# Mutating an antibody Fv against a Peptostreptococcus phage protein

Target, a phage protein from Peptostreptococcus (residues written without a prefix): MAKKNVEKKENEAVQERVEELYDKQDFIDNAKELGYERYIVVGALFDCDKDRLSKKELDNLVNKFLRK

Starting Fv (heavy chain H:, light chain L:, each numbered sequentially): VH: EVQLQESGPSLVKPSQTLSLTCSVTGDSITSGIWNWIRKFPGNKLEYMGYIYSPRSIAYNPSLESRISITRDTSKNQYYLQLNSVTTEDTATYFCARLPLSGKTDYWGQGTTLTVSS VL: QAVVTQESALTTSPGETVTLTCRSSTGAVDRRYFINWVQEKPDHLFTGLIGGTSNRVPGVPARFSGSLIGDKAALTITGAQTEDEAIYFCALLYDDVFVFGGGTKLTVL

The predicted pose of the binder on its target:
């Protein structure tokens, strides 16, 4: 019970941290290290209005691009 | 409405360099991934490469020693250069924007190149 | 280098359902290959049908659908029409470069 509550609270604290932001070009240049084809990262970012994104935002855009 | 049109020579001699232009109207070439594709006699397609930006260009490995794809954003054009052509490079060449999220594809009409002595 | 294989020819009739397949020599086809399907009609008229497994290109009739069936990509035409007589190519993305299949000639009689 107490151990489970501590892990939940720690996870909530991690989720409140500010995610690091990266340039679109940084994601494109490092696509293969992220496990993506470069063409797909370019396609996923095509209509994105932001100049800087978190890794989570990129992963969401790639998933949406591949599922659309 | 977006349109693509290829231009260039219809006949080139072996060992020369092929240079083709794709003129894009109706959208900016900074707003897409721009491809070169060729169709050989006998119905075989070969993907040649793409340009997204000067930093993001890819080439078919079979052509990498001979191919260059560039663009000129002020003219809204992108280009194919293929060095040291042989009769095996005889084909119809297409410029194209392949499907992207929420956007249709566009293909040029194709331009036929014959490589002959 | 990867080889992409399609049926060389298929024949169907108006109103029938036909499925074209696209196989990779490297293994099972999945969404990471960014599967494209394109149609070629006479006078070198190329039209994209599917861009990314099942994502129909805007303006393409709803009778065209893309999917994965077993280890292959598939293009299904539900209720084929005579104007669907064409050559159909699939393309798979490998290492930032597409590889086209040999094309399927669909005849609608």
């Amino acid at each position: 019970m107490a151990k489970k509550n501590v892990e939940k609270k720690e996870n909530e604290a991690v989720q409140e941290r500010v995610e690091e932001l990266y340039d679109k070009q940084d994601f494109i240049d490092n696509a293969k290290e992220l496990g993506y084809e470069r063409y797909i990262v370019v396609g996923a970012l095509f209509d994105c209005d932001k100049d800087r994104l978190s890794k989570k935002e990129l992963d969401n855009l790639v998933n949406k691009f591949l599922r659309k | 409405e977006v349109q693509l049109q290829e231009s260039g020579p219809s006949l080139v001699k072996p060992s020369q360099t092929l240079s083709l232009t794709c003129s894009v109207t109706g959208d900016s070439i900074t707003s897409g991934i721009w491809n070169w594709i060729r169709k050989f006699p006998g119905n075989k397609l070969e993907y040649m490469g793409y340009i997204y930006s000067p930093r993001s260009i890819a080439y078919n490995p079979s052509l990498e020693s001979r191919i260059s794809i560039t663009r000129d954003t002020s003219k809204n054009q992108y280009y194919l250069q293929l060095n040291s052509v042989t009769t095996e490079d005889t084909a119809t060449y297409f410029c194209a924007r392949l499907p992207l999220s929420g956007k249709t594809d566009y293909w040029g009409q194709g331009t036929t190149l014959t490589v002959s002595s | 280098q990867a080889v992409v294989t399609q049926e060389s020819a298929l024949t169907t009739s108006p109103g029938e359902t036909v499925t074209l397949t696209c196989r990779s020599s490297t293994g099972a086809v999945d969404r990471r290959y960014f599967i494209n399907w394109v149609q070629e009609k006479p006078d070198h008229l190329f039209t994209g049908l599917i861009g990314g497994t099942s994502n129909r290109v805007p303006g393409v009739p709803a009778r065209f659908s893309g999917s994965l069936i077993g280890d292959k990509a598939a293009l299904t035409i539900t209720g084929a029409q005579t104007e669907d007589e064409a050559i159909y190519f699939c393309a798979l993305l490998y290492d930032d470069v597409f590889v086209f299949g040999g094309g399927t000639k669909l005849t609608v009689l």

All structures and outcomes here are computed predictions, with no binding measurements behind them.

## Mutant 1: L:Tyr34 and L:Arg93

With tyrosine in place of L:Phe34 and arginine in place of L:Leu93, predicted binding is greatly reduced. Both positions lose contact with Ile40, and L:93 also leaves Glu37. A charged side chain probably suits this greasy patch poorly, though either mutation could be responsible. The starting Fv remains the template, the design that mutations are added to.

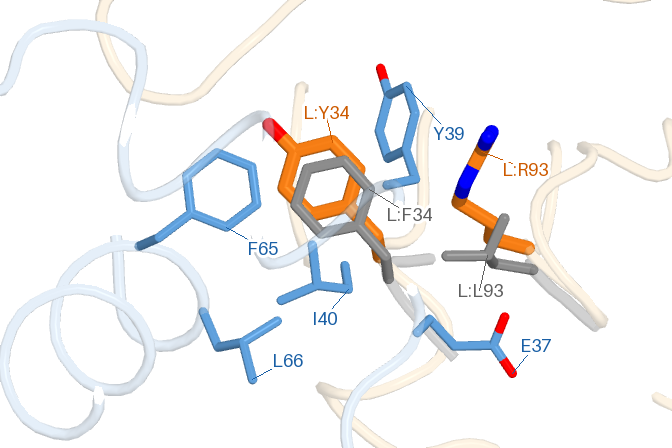
Tyrosine in place of L:Phe34 and arginine in place of L:Leu93, with old side chains gray, new ones orange, and target Tyr39, Ile40 and Phe65 blue. In every panel, a dashed line is a polar contact in that particular model; the text follows the consensus of the predictions, so the two can differ.

## Mutant 2: L:Gln55

Glutamine in place of L:Asn55 leaves predicted binding essentially unchanged. The longer CDR-L2 amide trades packing against Lys68 for contact with Arg67 and a hydrogen bond to the Phe65 backbone, apparently an even exchange. The template keeps asparagine.

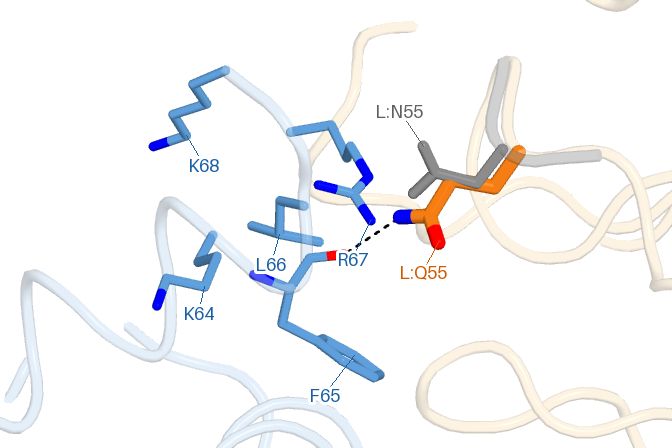
Glutamine in place of L:Asn55, beside Phe65, Arg67 and Lys68.

## Mutant 3: H:Leu33 and L:Tyr96

Leucine in place of H:Ile33, with tyrosine in place of L:Asp96, comes out behind in the prediction and is dropped. Leucine retains the contacts with Tyr39 and Val42. Tyrosine reaches Lys32 but forfeits aspartate's salt bridge to Arg38 and hydrogen bond to the Tyr39 backbone, making it the likelier cause. H:Tyr50 also loses its hydrogen bond to Arg38.

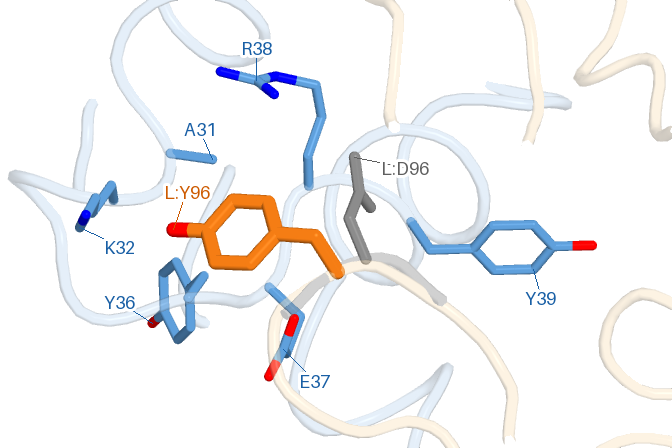
Tyrosine in place of L:Asp96, with Lys32, Glu37, Arg38 and Tyr39.

## Mutant 4: H:His103 and L:Tyr34

Histidine in place of H:Lys103 and tyrosine in place of L:Phe34 give a predicted gain, and both enter the template. In CDR-H3, histidine keeps lysine's contact with Phe46 and adds a hydrogen bond to Asp47, a plausible but unisolated source of the gain. Tyrosine preserves the packing against Tyr39, Ile40 and Phe65, which suggests that arginine was the main problem in mutant 1.

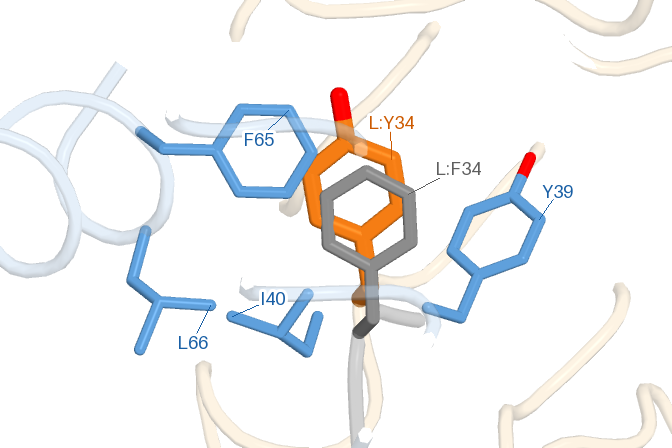
Tyrosine in place of L:Phe34, among Tyr39, Ile40 and Phe65.

## Mutant 5: H:Arg32, H:Ser50, H:Ile55 and L:Pro31

This mutant has arginine in place of H:Gly32, serine in place of H:Tyr50, isoleucine in place of H:Arg55 and proline in place of L:Arg31. The modelled interaction gets weaker, so none is kept. H:Arg32 gains packing against Phe46, and L:31 exchanges Arg67 for Leu66. The losses in CDR-H2 probably outweigh this: H:50 lets go of Arg38 and Tyr39, while H:55 loses Gln25 and its salt bridge to Asp29.

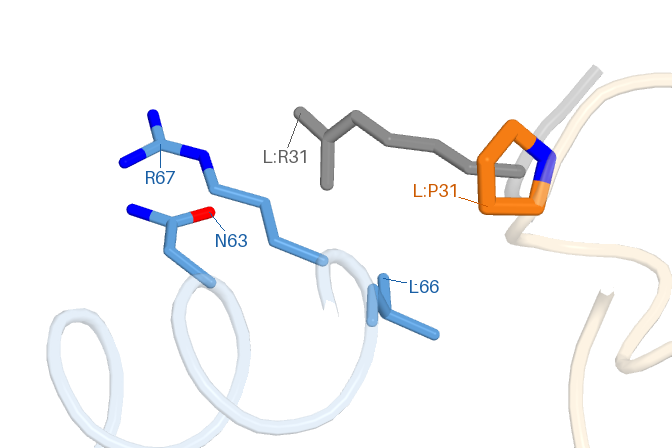
Proline in place of L:Arg31, near Leu66 and Arg67.

## Mutant 6: H:Asn101 and L:Gly55

The predicted effect of asparagine in place of H:Ser101 and glycine in place of L:Asn55 is about neutral. H:101 stays against Phe65 and now hydrogen-bonds to Asp47 and Lys68. Glycine gives up most of its position's packing against Lys68, while L:Thr53 and L:Ser54 form backbone hydrogen bonds with that residue. These extra bonds bring no clear benefit, and the template stands.

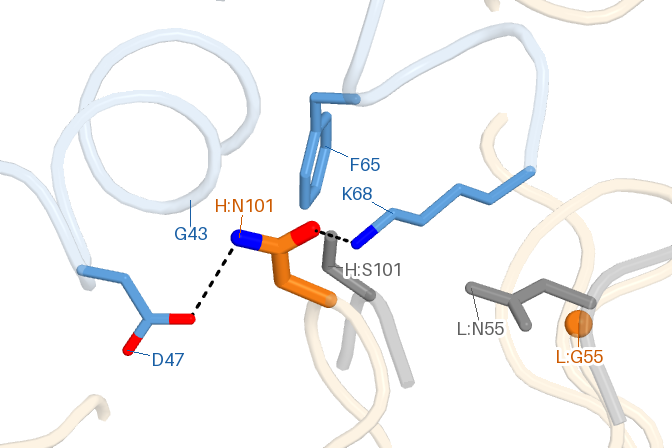
Asparagine in place of H:Ser101 and glycine in place of L:Asn55, with Asp47, Phe65 and Lys68.

## Mutant 7: H:Leu52 and L:Asn93

Leucine in place of H:Tyr52 and asparagine in place of L:Leu93 produce a predicted loss and are discarded. The tyrosine ring lies against Ile28 and Val42, whereas leucine only grazes Val42. Polar L:Asn93 keeps Tyr39 but loses Glu37 and Ile40. Thinner hydrophobic packing at either site could explain the result.

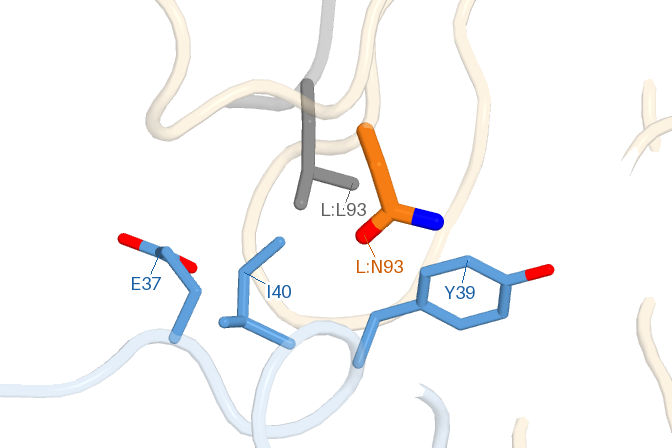
Asparagine in place of L:Leu93, beside Glu37, Tyr39 and Ile40.

## Mutant 8: H:Tyr55

Tyrosine in place of H:Arg55 reduces predicted binding. Arginine rests against Gln25 and pairs with Asp29, while the neutral ring does neither and merely brushes Arg38. H:Tyr50 also loses its hydrogen bond to Arg38. The missing salt bridge is a likely cause, and arginine stays.

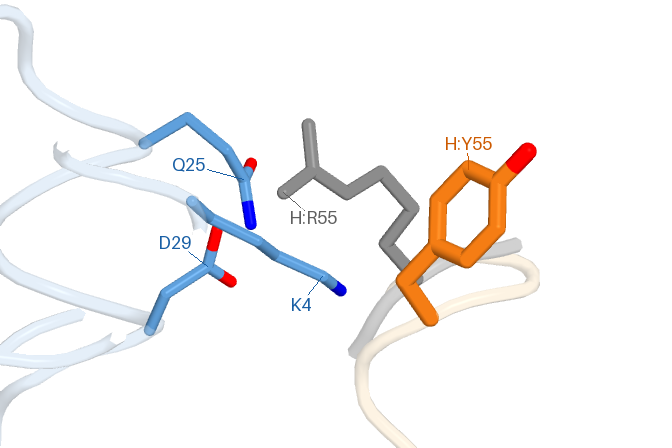
Tyrosine in place of H:Arg55, with Gln25 and Asp29.

## Mutant 9: H:Thr56

With threonine in place of H:Ser56, the modelled interaction gets stronger, and this becomes the template. Threonine keeps the hydrogen bond to Gln25 and adds packing against Ile28, presumably through its extra methyl group. L:Asp96 gains a hydrogen bond to the Arg38 backbone. The bond from H:Tyr50 to Arg38 disappears here too, so it seems dispensable.

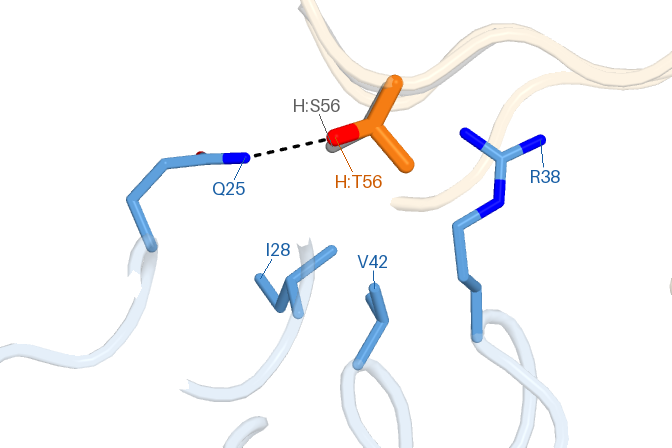
Threonine in place of H:Ser56, near Gln25 and Ile28.

## Mutant 10: H:Gly101

Glycine in place of H:Ser101 comes out about level in the prediction and is not adopted. Serine's packing against Phe65 and Lys68 largely vanishes, but neighbouring H:Leu100 picks up Tyr39 and Gly43, which may compensate.

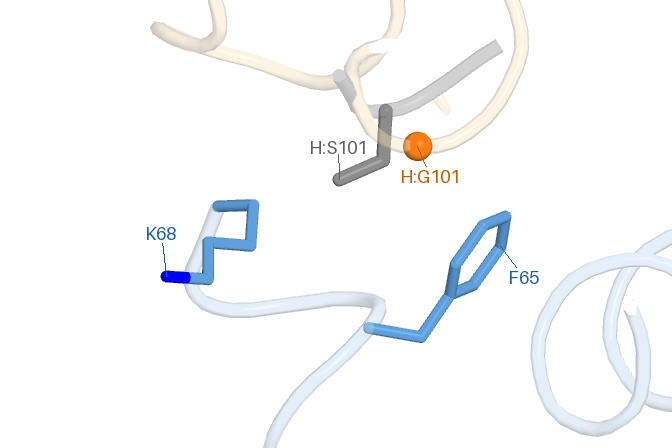
Glycine in place of H:Ser101, with Phe65 and Lys68.

## Mutant 11: H:Ser58

Serine in place of H:Ala58 makes little difference to predicted binding. Either side chain scarcely reaches Arg38, and the contacts that shift nearby yield no clear advantage. Alanine remains.

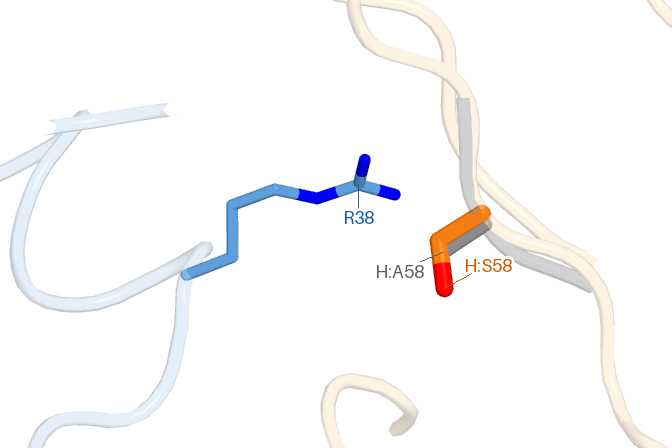
Serine in place of H:Ala58, near Arg38.

## Mutant 12: L:Asn95

With asparagine in place of L:Asp95, predicted binding is about the same. The amide removes a negative charge close to Glu37 but makes little contact itself, suggesting that the repulsion costs little. The template is retained.

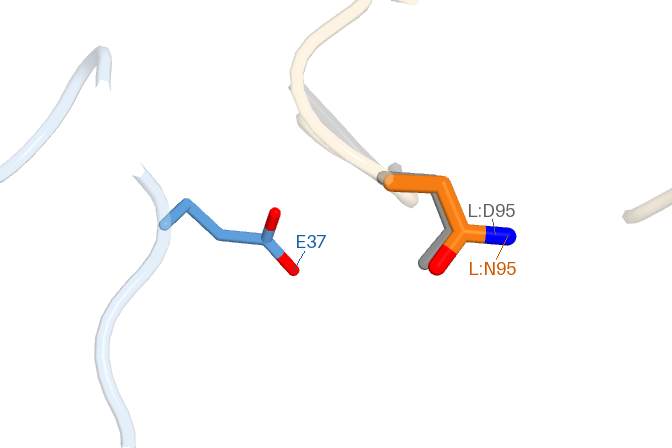
Asparagine in place of L:Asp95, beside Glu37.

## Mutant 13: H:Asn53, H:Glu54, H:Gly101 and H:Pro102

This mutant combines asparagine in place of H:Ser53, glutamate in place of H:Pro54, glycine in place of H:Ser101 and proline in place of H:Gly102. It comes out ahead in the prediction, and all four join the template.

H:Asn53 hydrogen-bonds to Gln25, which serine hardly reaches. H:54 has no lasting target contact before or after, and H:Pro102 only skims Asp47, though it may stiffen CDR-H3. As in mutant 10, H:101 sheds packing while H:Leu100 gains Tyr39 and Gly43. Glycine alone is neutral, so the gain appears to need at least one of the other mutations.

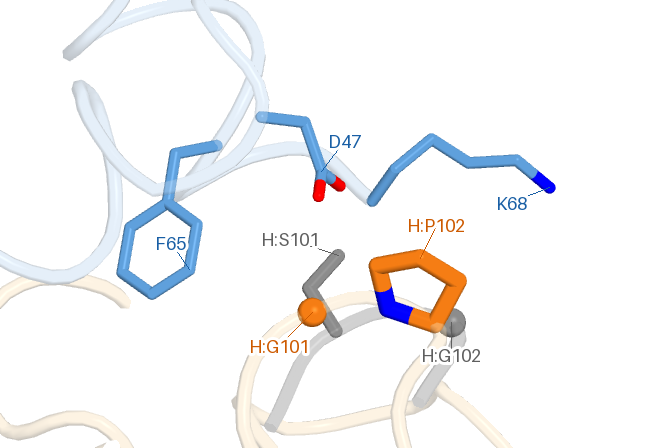
Glycine in place of H:Ser101 and proline in place of H:Gly102, with Asp47, Phe65 and Lys68.

## Mutant 14: L:Arg95

Arginine in place of L:Asp95 brings no clear predicted gain or loss. Reversing the charge creates no salt bridge with Glu37, and the backbone hydrogen bond to that residue is lost. Aspartate stays.

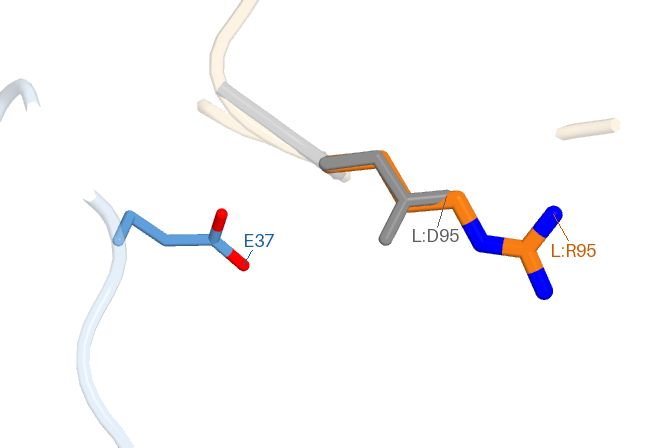
Arginine in place of L:Asp95, near Glu37.

## Mutant 15: L:Gly55 and L:Tyr95

Glycine in place of L:Asn55 and tyrosine in place of L:Asp95 leave the modelled interaction about as strong, and neither is kept. Backbone hydrogen bonds from L:Thr53 and L:Ser54 again replace asparagine's hold on Lys68. Tyrosine removes both the like charge near Glu37 and the backbone bond to it.

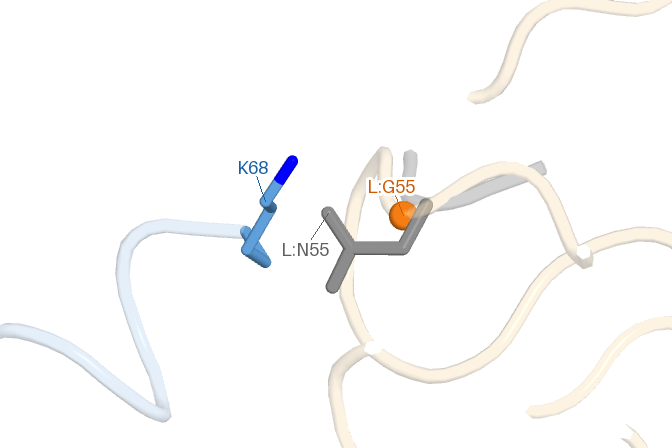
Glycine in place of L:Asn55, beside Lys68.

## Mutant 16: H:Tyr57 and L:Lys95

Tyrosine in place of H:Ile57, with lysine in place of L:Asp95, has a roughly neutral predicted effect. H:57 bonds to Arg38 through the backbone, an interaction that survives the change of side chain. Lysine, like arginine before it, hardly engages Glu37. The template stands.

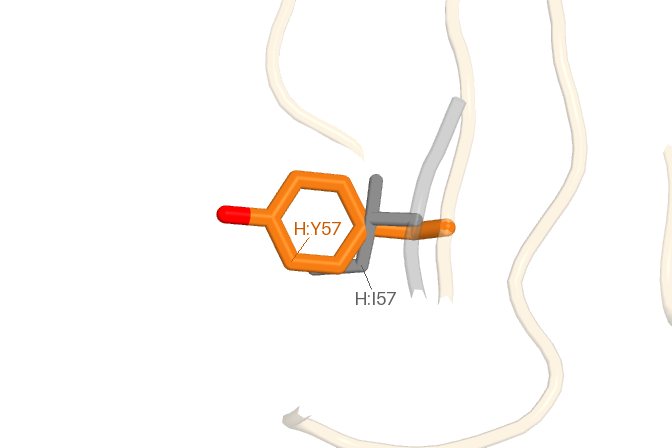
Tyrosine in place of H:Ile57, with no target residue close enough to draw.

## Mutant 17: H:Trp50

Tryptophan in place of H:Tyr50 leaves predicted binding virtually unchanged. The larger ring keeps Tyr39 and adds Arg38, but H:Thr56 loses its own packing against Arg38, perhaps cancelling the benefit. Tyrosine is retained.

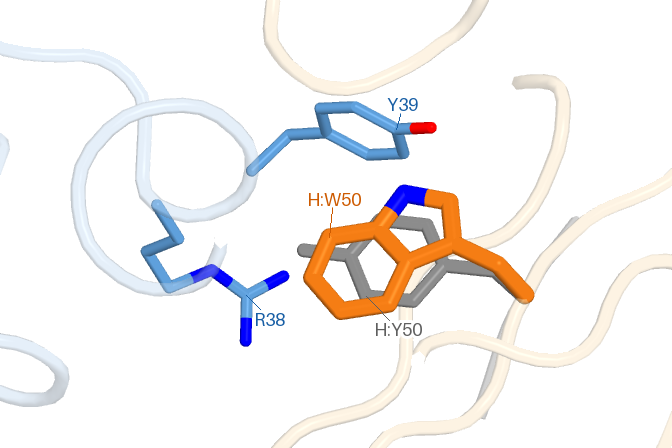
Tryptophan in place of H:Tyr50, with Arg38 and Tyr39.

## The final template and what the target wants

Mutant 13 is the best design, far ahead of the starting Fv in the prediction and with a confidently modelled interface. It carries H:Asn53, H:Glu54, H:Thr56, H:Gly101, H:Pro102, H:His103 and L:Tyr34.

Final sequence: VH: EVQLQESGPSLVKPSQTLSLTCSVTGDSITSGIWNWIRKFPGNKLEYMGYIYNERTIAYNPSLESRISITRDTSKNQYYLQLNSVTTEDTATYFCARLPLGPHTDYWGQGTTLTVSS VL: QAVVTQESALTTSPGETVTLTCRSSTGAVDRRYYINWVQEKPDHLFTGLIGGTSNRVPGVPARFSGSLIGDKAALTITGAQTEDEAIYFCALLYDDVFVFGGGTKLTVL

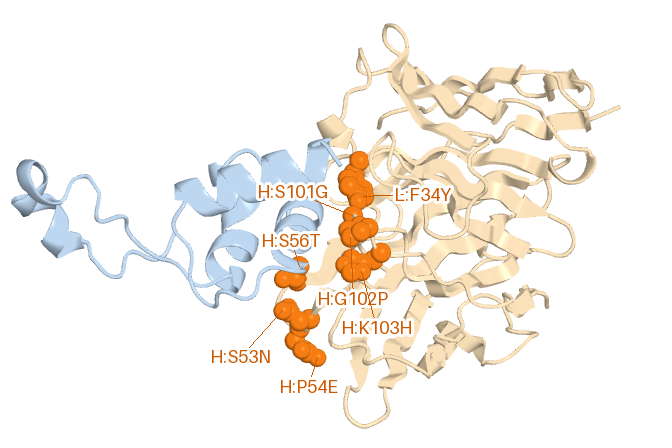
The final complex, with the target pale blue, the binder pale orange and side chains that differ from the start as orange spheres.

The predictions favor hydrophobic and aromatic side chains over the target's helices. H:Ile33, H:Tyr50, L:Leu93 and L:Phe98 surround Tyr39, H:Tyr52 covers Ile28 and Val42, L:Tyr34 meets Ile40 and Phe65, and H:Leu100 spans Tyr39, Gly43, Phe46 and Phe65.

Around this core, they favor matched charges and hydrogen bonds: positive H:Arg55 for Asp29, negative L:Asp96 for Arg38, and H:Thr56, which bonds to Gln25 while packing against Ile28. H:His103 at Asp47 and H:Asn53 at Gln25 fit the pattern, although each arrives with other mutations. L:55, L:95, H:57, H:58 and H:101 tolerate the substitutions tried, with little sign of benefit on their own.

The predictions argue against giving up either salt bridge, putting polar or charged residues at L:93, or shrinking the rings at H:50 and H:52. Of these warnings, only the one for H:Arg55 rests on a single mutation; the others are inferred from combined ones.